# Shaping a minibinder for an OCRE domain-containing protein

The target is an OCRE domain-containing protein from Prymnesiophyceae, possibly just one domain of it: MPAERCFCAAARPPAQRCIDTIYAALVDAKEAAAVATPSETFEPSLDADGKILLELGEKGQYGLEALPDGRVLLFSPLIGPRYYDWDAENEWFYDKADGHLLVELLVRELMHITSVCVNL

The starting binder has 89 residues: MLPEVRELVDAERALIIASEFLLDVLDRAIEQIIELGEQAENGDPEYNPALLAVVHEQLRNFAKKQLGNERIVELADRAYDEVDAAGRQ

A model of the two together, with the target as the first chain:
Amino acid sequence: MPAERCFCAAARPPAQRCIDTIYAALVDAKEAAAVATPSETFEPSLDADGKILLELGEKGQYGLEALPDGRVLLFSPLIGPRYYDWDAENEWFYDKADGHLLVELLVRELMHITSVCVNL
Amino acid sequence: MLPEVRELVDAERALIIASEFLLDVLDRAIEQIIELGEQAENGDPEYNPALLAVVHEQLRNFAKKQLGNERIVELADRAYDEVDAAGRQ
């Protein structure tokens, strides 16, 4: 078994990888947002603690952060706070309460709010 | 409705998707294509080919990455070509 596939010596924890992946996708989406909603704010950033902040102006803001216990905390302007757990077998973050995947919920919400299908 | 766009709509109706969230995203993306197609056909001054290009790229990337469905990718490409052609007339 290659240790790098199951546990990379320099690999980031899954929650941090999730945050980094989502942030990159939001940055990549800025051009599409400018075309789809040119008068609207779409400003992703990382704060000093590594928390994603996506400013959408009058539409509110999203926050995502990796928690010390390995979960991801989402602050959504539509549904409020949600906690996502890592499923190591399937390699995705999911909400224990309803089974929904973080990535799928986020893509859907952003599509509704911004008309942009972010490439997550 | 333009014929290639209709085929995309029909493929969505036949698609089996495990997640209602992904179906909702797909449906909204296709509705954007439908509206752009109607604008293109009617010579609507609101027709925006830059928006068409954005919506097309997003739909094809979504179909590849989230749906894993090359049929939808192919139909999205054909629908784009059809709408783009209609908008140039």

The site on the target comprises helical residues A32, V35, A36, V103, E104, L105, V107, R108, M111 and H112, and loop residues H100, S115, V116, C117, N119 and L120. The binder meets it mainly with helices 2 and 3. Every structure and binding effect here is computed, not measured. Each design makes replacements in the running best, initially the starting binder, and is compared with it.

## Helix 2 and the target's R108 helix

Problem: Does R28->F + N61->F improve binding to the target?

Solution: No, predicted binding is far worse. Binder R28, in helix 2, packs on target M111 and H112 and hydrogen-bonds to H112, while N61, in helix 3, only grazes target N119. Phenylalanine cannot make that hydrogen bond, but the variant has no reliable pose, and either replacement could be responsible.

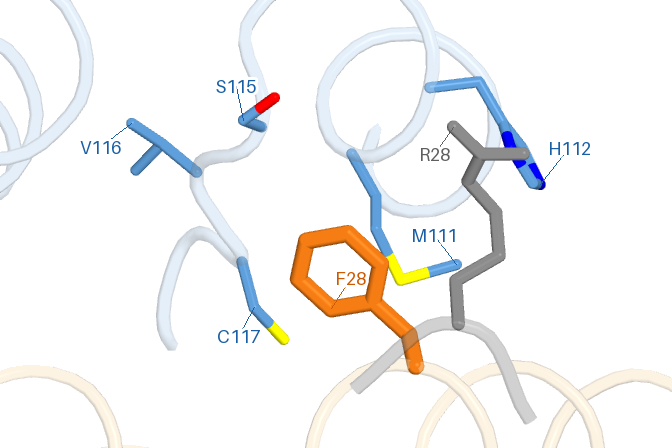
R28->F beside target M111, H112 and S115 to C117, with the old side chain gray, the new one orange and target residues blue. The close-ups each come from a single predicted structure, whose polar contacts are dashed; the description keeps to bonds found in a majority of the models.

Problem: Suppose L22->K + Q32->K were introduced into the binder. What would happen to its binding?

Solution: It would probably weaken sharply. In helix 2, L22 rests against target E104 and Q32 hydrogen-bonds to the backbone of target S115. A lysine near a glutamate looks attractive on paper, yet no convincing complex emerges with both lysines present.

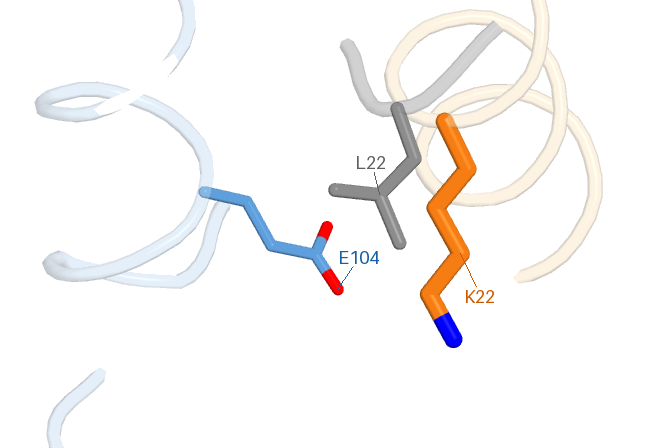
L22->K near target E104, with the variant overlaid on the earlier pose.

Problem: Does D24->Q do anything to binding at all?

Solution: Yes, it is predicted to weaken it. D24, in helix 2, packs on target R108 and hydrogen-bonds to target H112. Glutamine keeps the packing but bonds to R108 instead. Binder R28 also loses H112, and binder K65 loses its bond to the target L120 backbone. A negative charge probably suits this spot beside arginine better than a neutral amide.

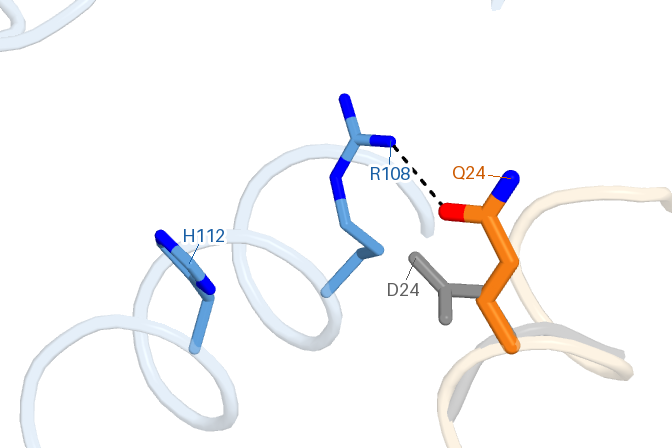
D24->Q with target R108 and H112.

## Around target M111, C117 and N119

Problem: Is A29->F + A50->K expected to increase the binder's affinity for the target?

Solution: Yes, an increase is expected, and this design becomes the running best. A29, in helix 2, scarcely reaches target M111, whereas phenylalanine packs on both M111 and C117. Position 50, in helix 3, only brushes target V35 before and after. Binder N61 and K65 gain packing on target N119, while D24, Q32 and K65 lose their hydrogen bonds to target H112, S115 and L120, respectively. Covering the nonpolar, sulfur-containing pair plausibly helps, though the two replacements are not separated.

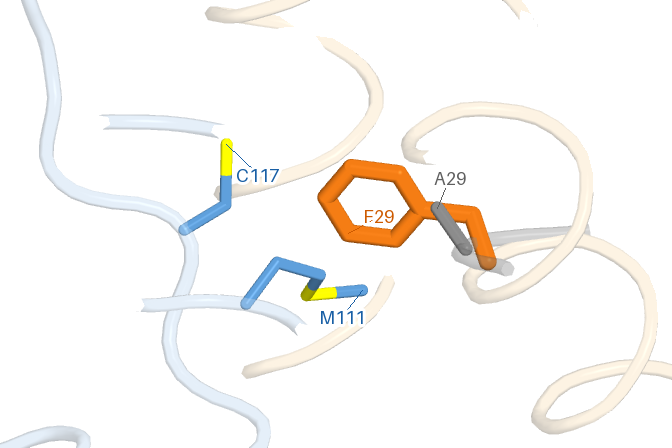
A29->F with target M111 and C117.

Problem: Does N61->F alone improve binding to the target?

Solution: No, it makes predicted binding much worse. N61 now lies against target N119, and with phenylalanine there the binder cannot be placed with confidence. A small amide may be a better neighbor for asparagine than a bulky ring.

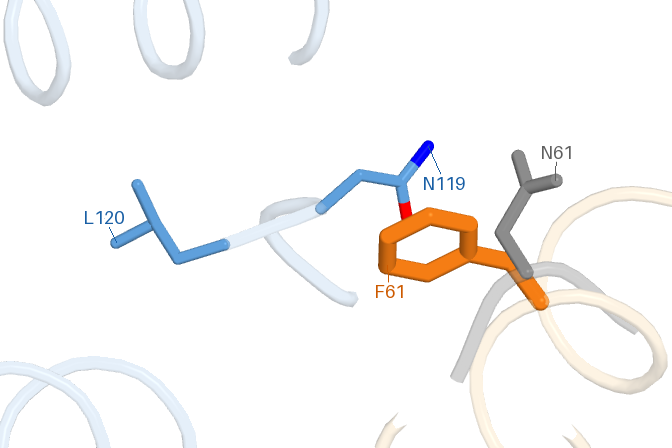
N61->F with target N119 and L120.

Problem: Suppose E20->L + F29->S were introduced. What would happen to binding?

Solution: It would likely fall a long way. In helix 2, position 20 goes from grazing target H100 to no lasting contact, and serine at 29 leaves target C117 and hardly meets M111. Binder S19 loses its bond to target E104, and V25 its packing on M111. Binder I17 gains target H100, and the D24 and Q32 hydrogen bonds return, without making up the difference. Lost nonpolar cover is a reasonable explanation, but E20->L may contribute.

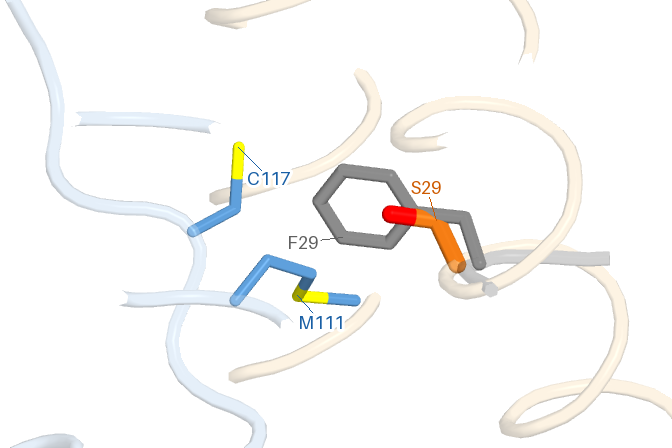
F29->S with target M111 and C117.

Problem: Does E57->K do anything to binding at all?

Solution: Yes, it greatly weakens predicted binding. Neither side chain at this helix 3 position holds a contact with the target, and binder Q58 even gains a hydrogen bond to the target C117 backbone. The contacts do not explain this result.

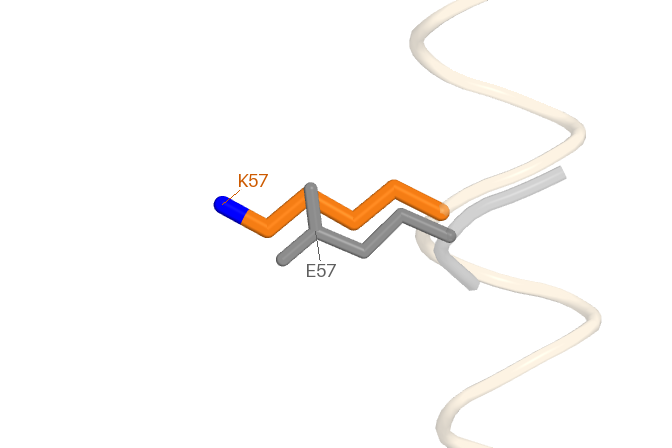
E57->K, with no target residue close enough to draw.

## Across the faces of helices 2 and 3

Problem: Is L22->F + L51->I expected to increase affinity?

Solution: No; a large decrease is expected. Binder L22 sits on target E104, and L51, in helix 3, on target V35 and A36. Both positions stay hydrophobic, yet the variant finds no dependable pose. Shape may matter at either one, since phenylalanine is larger than leucine and isoleucine branches nearer the backbone.

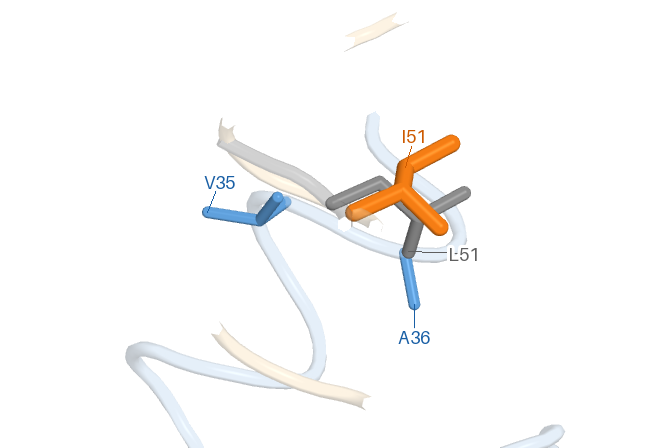
L51->I near target V35 and A36, with the variant overlaid on the earlier pose.

Problem: Does F21->Y + L51->F improve binding to the target?

Solution: No, the prediction is far worse, with no trustworthy placement. F21, in helix 2, nestles among target H100, E104, L105 and R108, where an added hydroxyl might be hard to accommodate. A ring at 51 might also crowd target V35 and A36. Either could account for the loss.

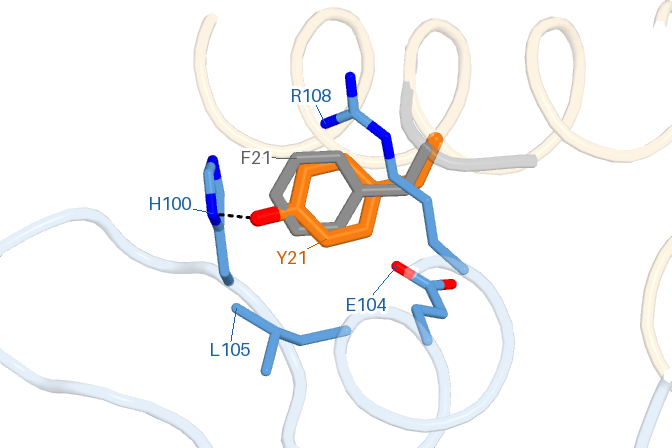
F21->Y with target H100, E104, L105 and R108.

Problem: Suppose R28->V + Q58->F were introduced. What would happen to binding?

Solution: It would probably weaken severely. Valine lacks the reach and polar tip that let binder R28 bond to target H112. Phenylalanine puts a rigid ring where Q58, in helix 3, lies against target C117. The resulting pose is too uncertain to show which matters more.

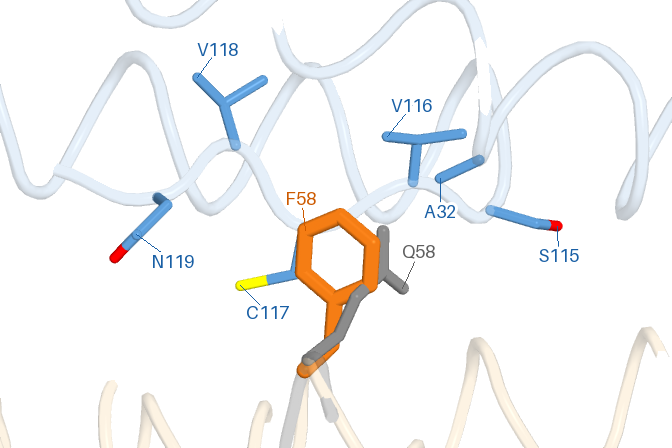
Q58->F near target A32 and S115 to N119, with the variant overlaid on the earlier pose.

## The target's C117 loop and neighboring helix

Problem: Does F29->V do anything to binding at all?

Solution: Yes, it strengthens predicted binding, and V29 enters the running best. Valine still packs on target M111 and C117. Binder Q58 gains packing on target V116 and a hydrogen bond to the C117 backbone, although K65 leaves target N119. Valine seems large enough to cover a patch that alanine and serine scarcely reach, while perhaps leaving Q58 more room than phenylalanine does.

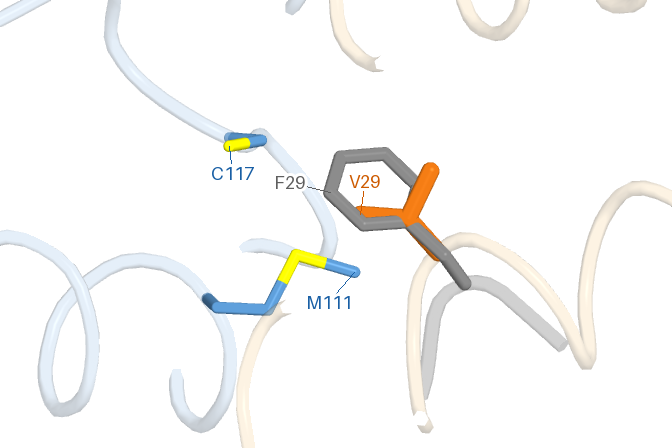
F29->V with target M111 and C117.

Problem: With V29 in place, is N61->F expected to increase affinity?

Solution: No; a decrease is expected, though a milder one than alongside F29. This time the ring packs on target N119, as asparagine does. It reaches no new partner, and the preference for asparagine again suggests that a small polar side chain suits this edge.

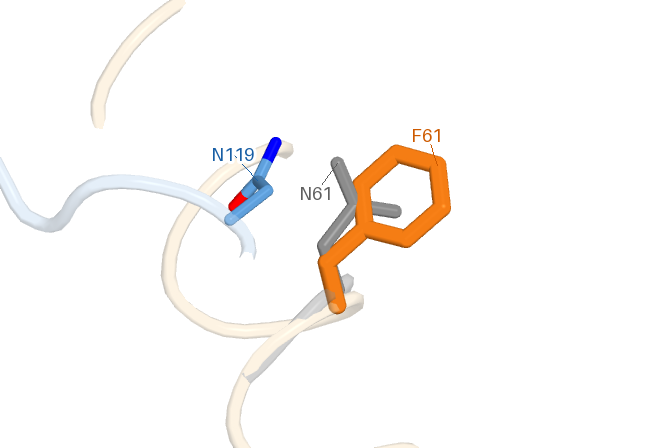
N61->F with target N119.

Problem: Does S19->L + V25->L improve binding to the target?

Solution: No, modelled binding is much worse, and the pose becomes unreliable. S19, in the loop before helix 2, hydrogen-bonds to target E104, which a leucine side chain cannot do. V25, in helix 2, fits against target V107, R108 and M111, where extra length might cause crowding. The design does not distinguish these possibilities.

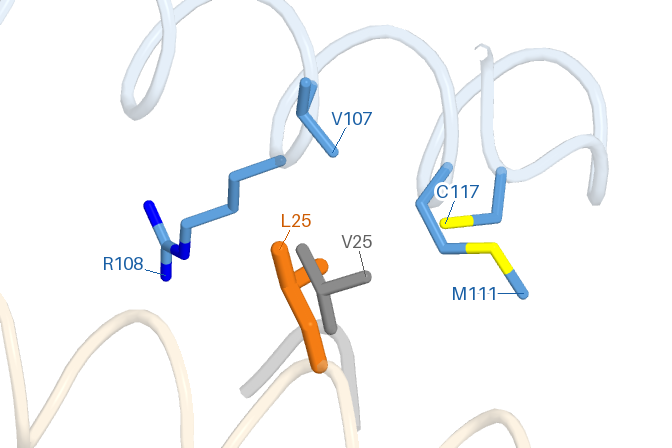
V25->L near target V107, R108, M111 and C117, with the variant overlaid on the earlier pose.

Problem: Suppose Q58->L were introduced. What would happen to binding?

Solution: It would likely drop steeply, with no credible pose remaining. Binder Q58 packs on target V116 and C117 and hydrogen-bonds to the C117 backbone. Leucine is similar in size but has no amide. The target's loop backbone probably needs a polar partner, which also fits the result of the design containing Q58->F.

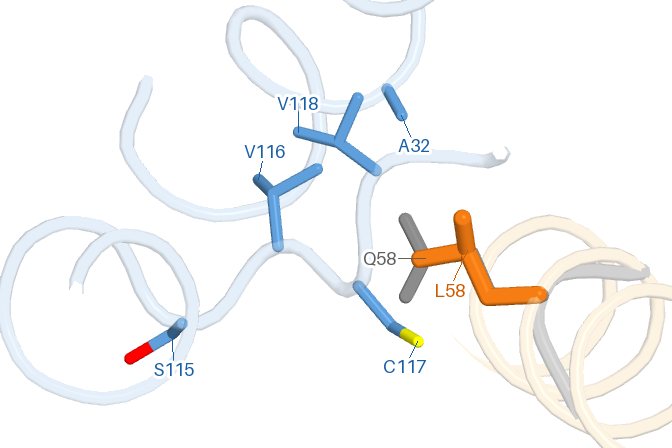
Q58->L near target A32 and S115 to V118, with the variant overlaid on the earlier pose.

## Target V107 and the binder's outer surface

Problem: Does E4->R do anything to binding at all?

Solution: Yes, predicted binding strengthens, and R4 joins the running best. Position 4, in helix 1, has no persistent target contact with either side chain. Elsewhere, binder F62 gains packing on target V107. That may help, but the contacts do not show how the charge reversal would cause it.

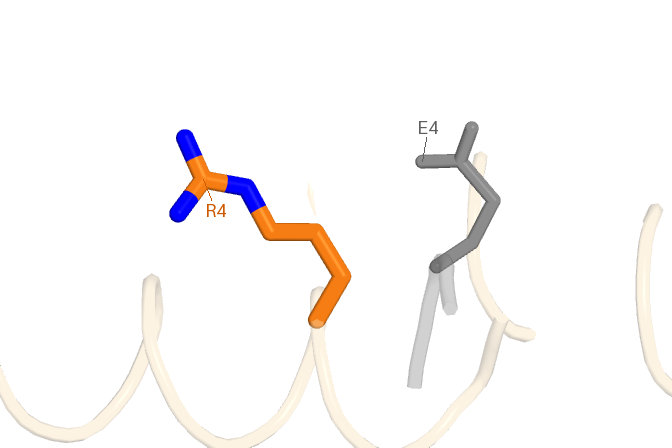
E4->R, with the old binder overlaid on the new pose and no target residue close enough to draw.

Problem: Is F62->M expected to increase affinity?

Solution: No; a large decrease is expected. F62, in helix 3, spans target V107 and C117, while methionine keeps only C117. Binder V25 picks up C117 as well, but this does not compensate. A broad, rigid ring probably fills this nonpolar space better than a slender, flexible chain.

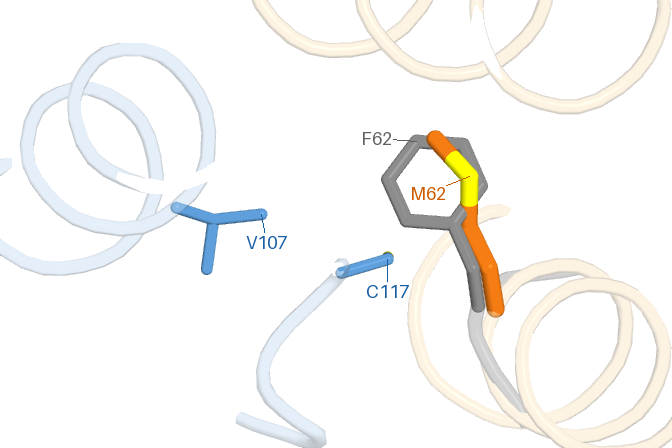
F62->M with target V107 and C117.

Problem: Does E20->D improve binding to the target?

Solution: No, it is predicted to be roughly neutral, so E20 stays. Neither side chain steadily touches the target, and shortening it while keeping its charge seems to disturb little.

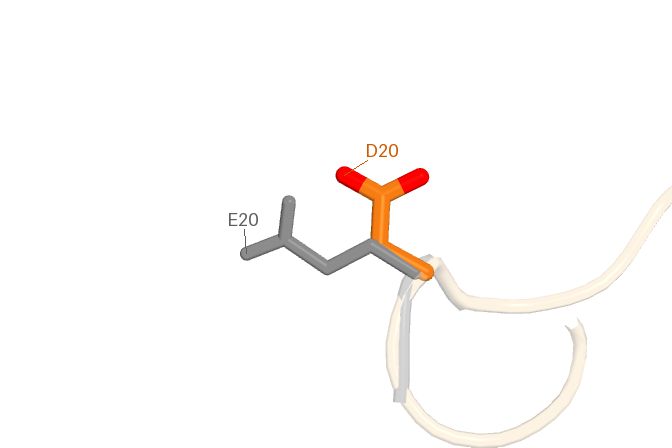
E20->D, with no target residue close enough to draw.

Problem: Suppose E46->D were introduced. What would happen to binding?

Solution: Probably little change at all, and the running best keeps E46. Both acids at this binder loop position make no lasting target contact, which fits the neutral prediction.

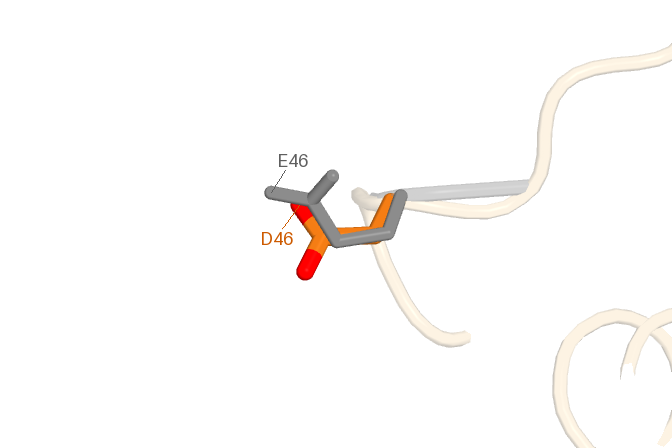
E46->D, with no target residue close enough to draw.

## The whole interface

The overall best design carries E4->R + A29->V + A50->K. It is predicted to bind far better than the start, with a confidently modelled interface.

Its sequence is: MLPRVRELVDAERALIIASEFLLDVLDRVIEQIIELGEQAENGDPEYNPKLLAVVHEQLRNFAKKQLGNERIVELADRAYDEVDAAGRQ

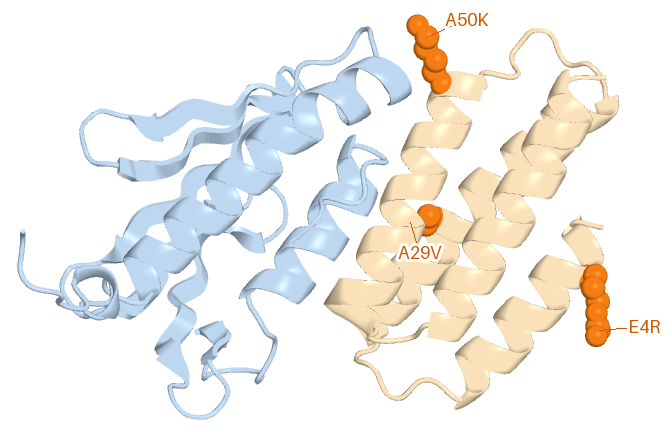
The final complex, with the target pale blue, the binder pale orange and side chains that differ from the start as orange spheres.

The predictions favor a closely fitted nonpolar center. On the binder, that means compact valine at 29 against target M111 and C117, and an aromatic ring at 62 spanning target V107 and C117. Binder F21 and V25 continue the packing along the target's R108 helix, L22 rests on target E104, and L51 and V54 cover the patch formed by target A32, V35 and A36. Replacements at 21, 22, 25 and 51 appear only in pairs, and none at 54, so the individual needs of these positions are less certain.

Around that center, the predictions favor polar partners: binder Q58 for the target C117 backbone, D24 for a salt bridge with target R108, and N61 beside target N119. The final model also has hydrogen bonds from binder S19, R28, Q32 and Q66 to target E104, H112 and the backbones of S115 and L120, respectively.

They argue against trading the amides at 58 and 61 for hydrophobic groups, neutralizing D24, or giving up the ring at 62. Away from the interface, acid-for-acid replacements at 20 and 46 are tolerated, but charge reversals need individual checking: the predictions favor arginine at 4 and strongly disfavor lysine at 57.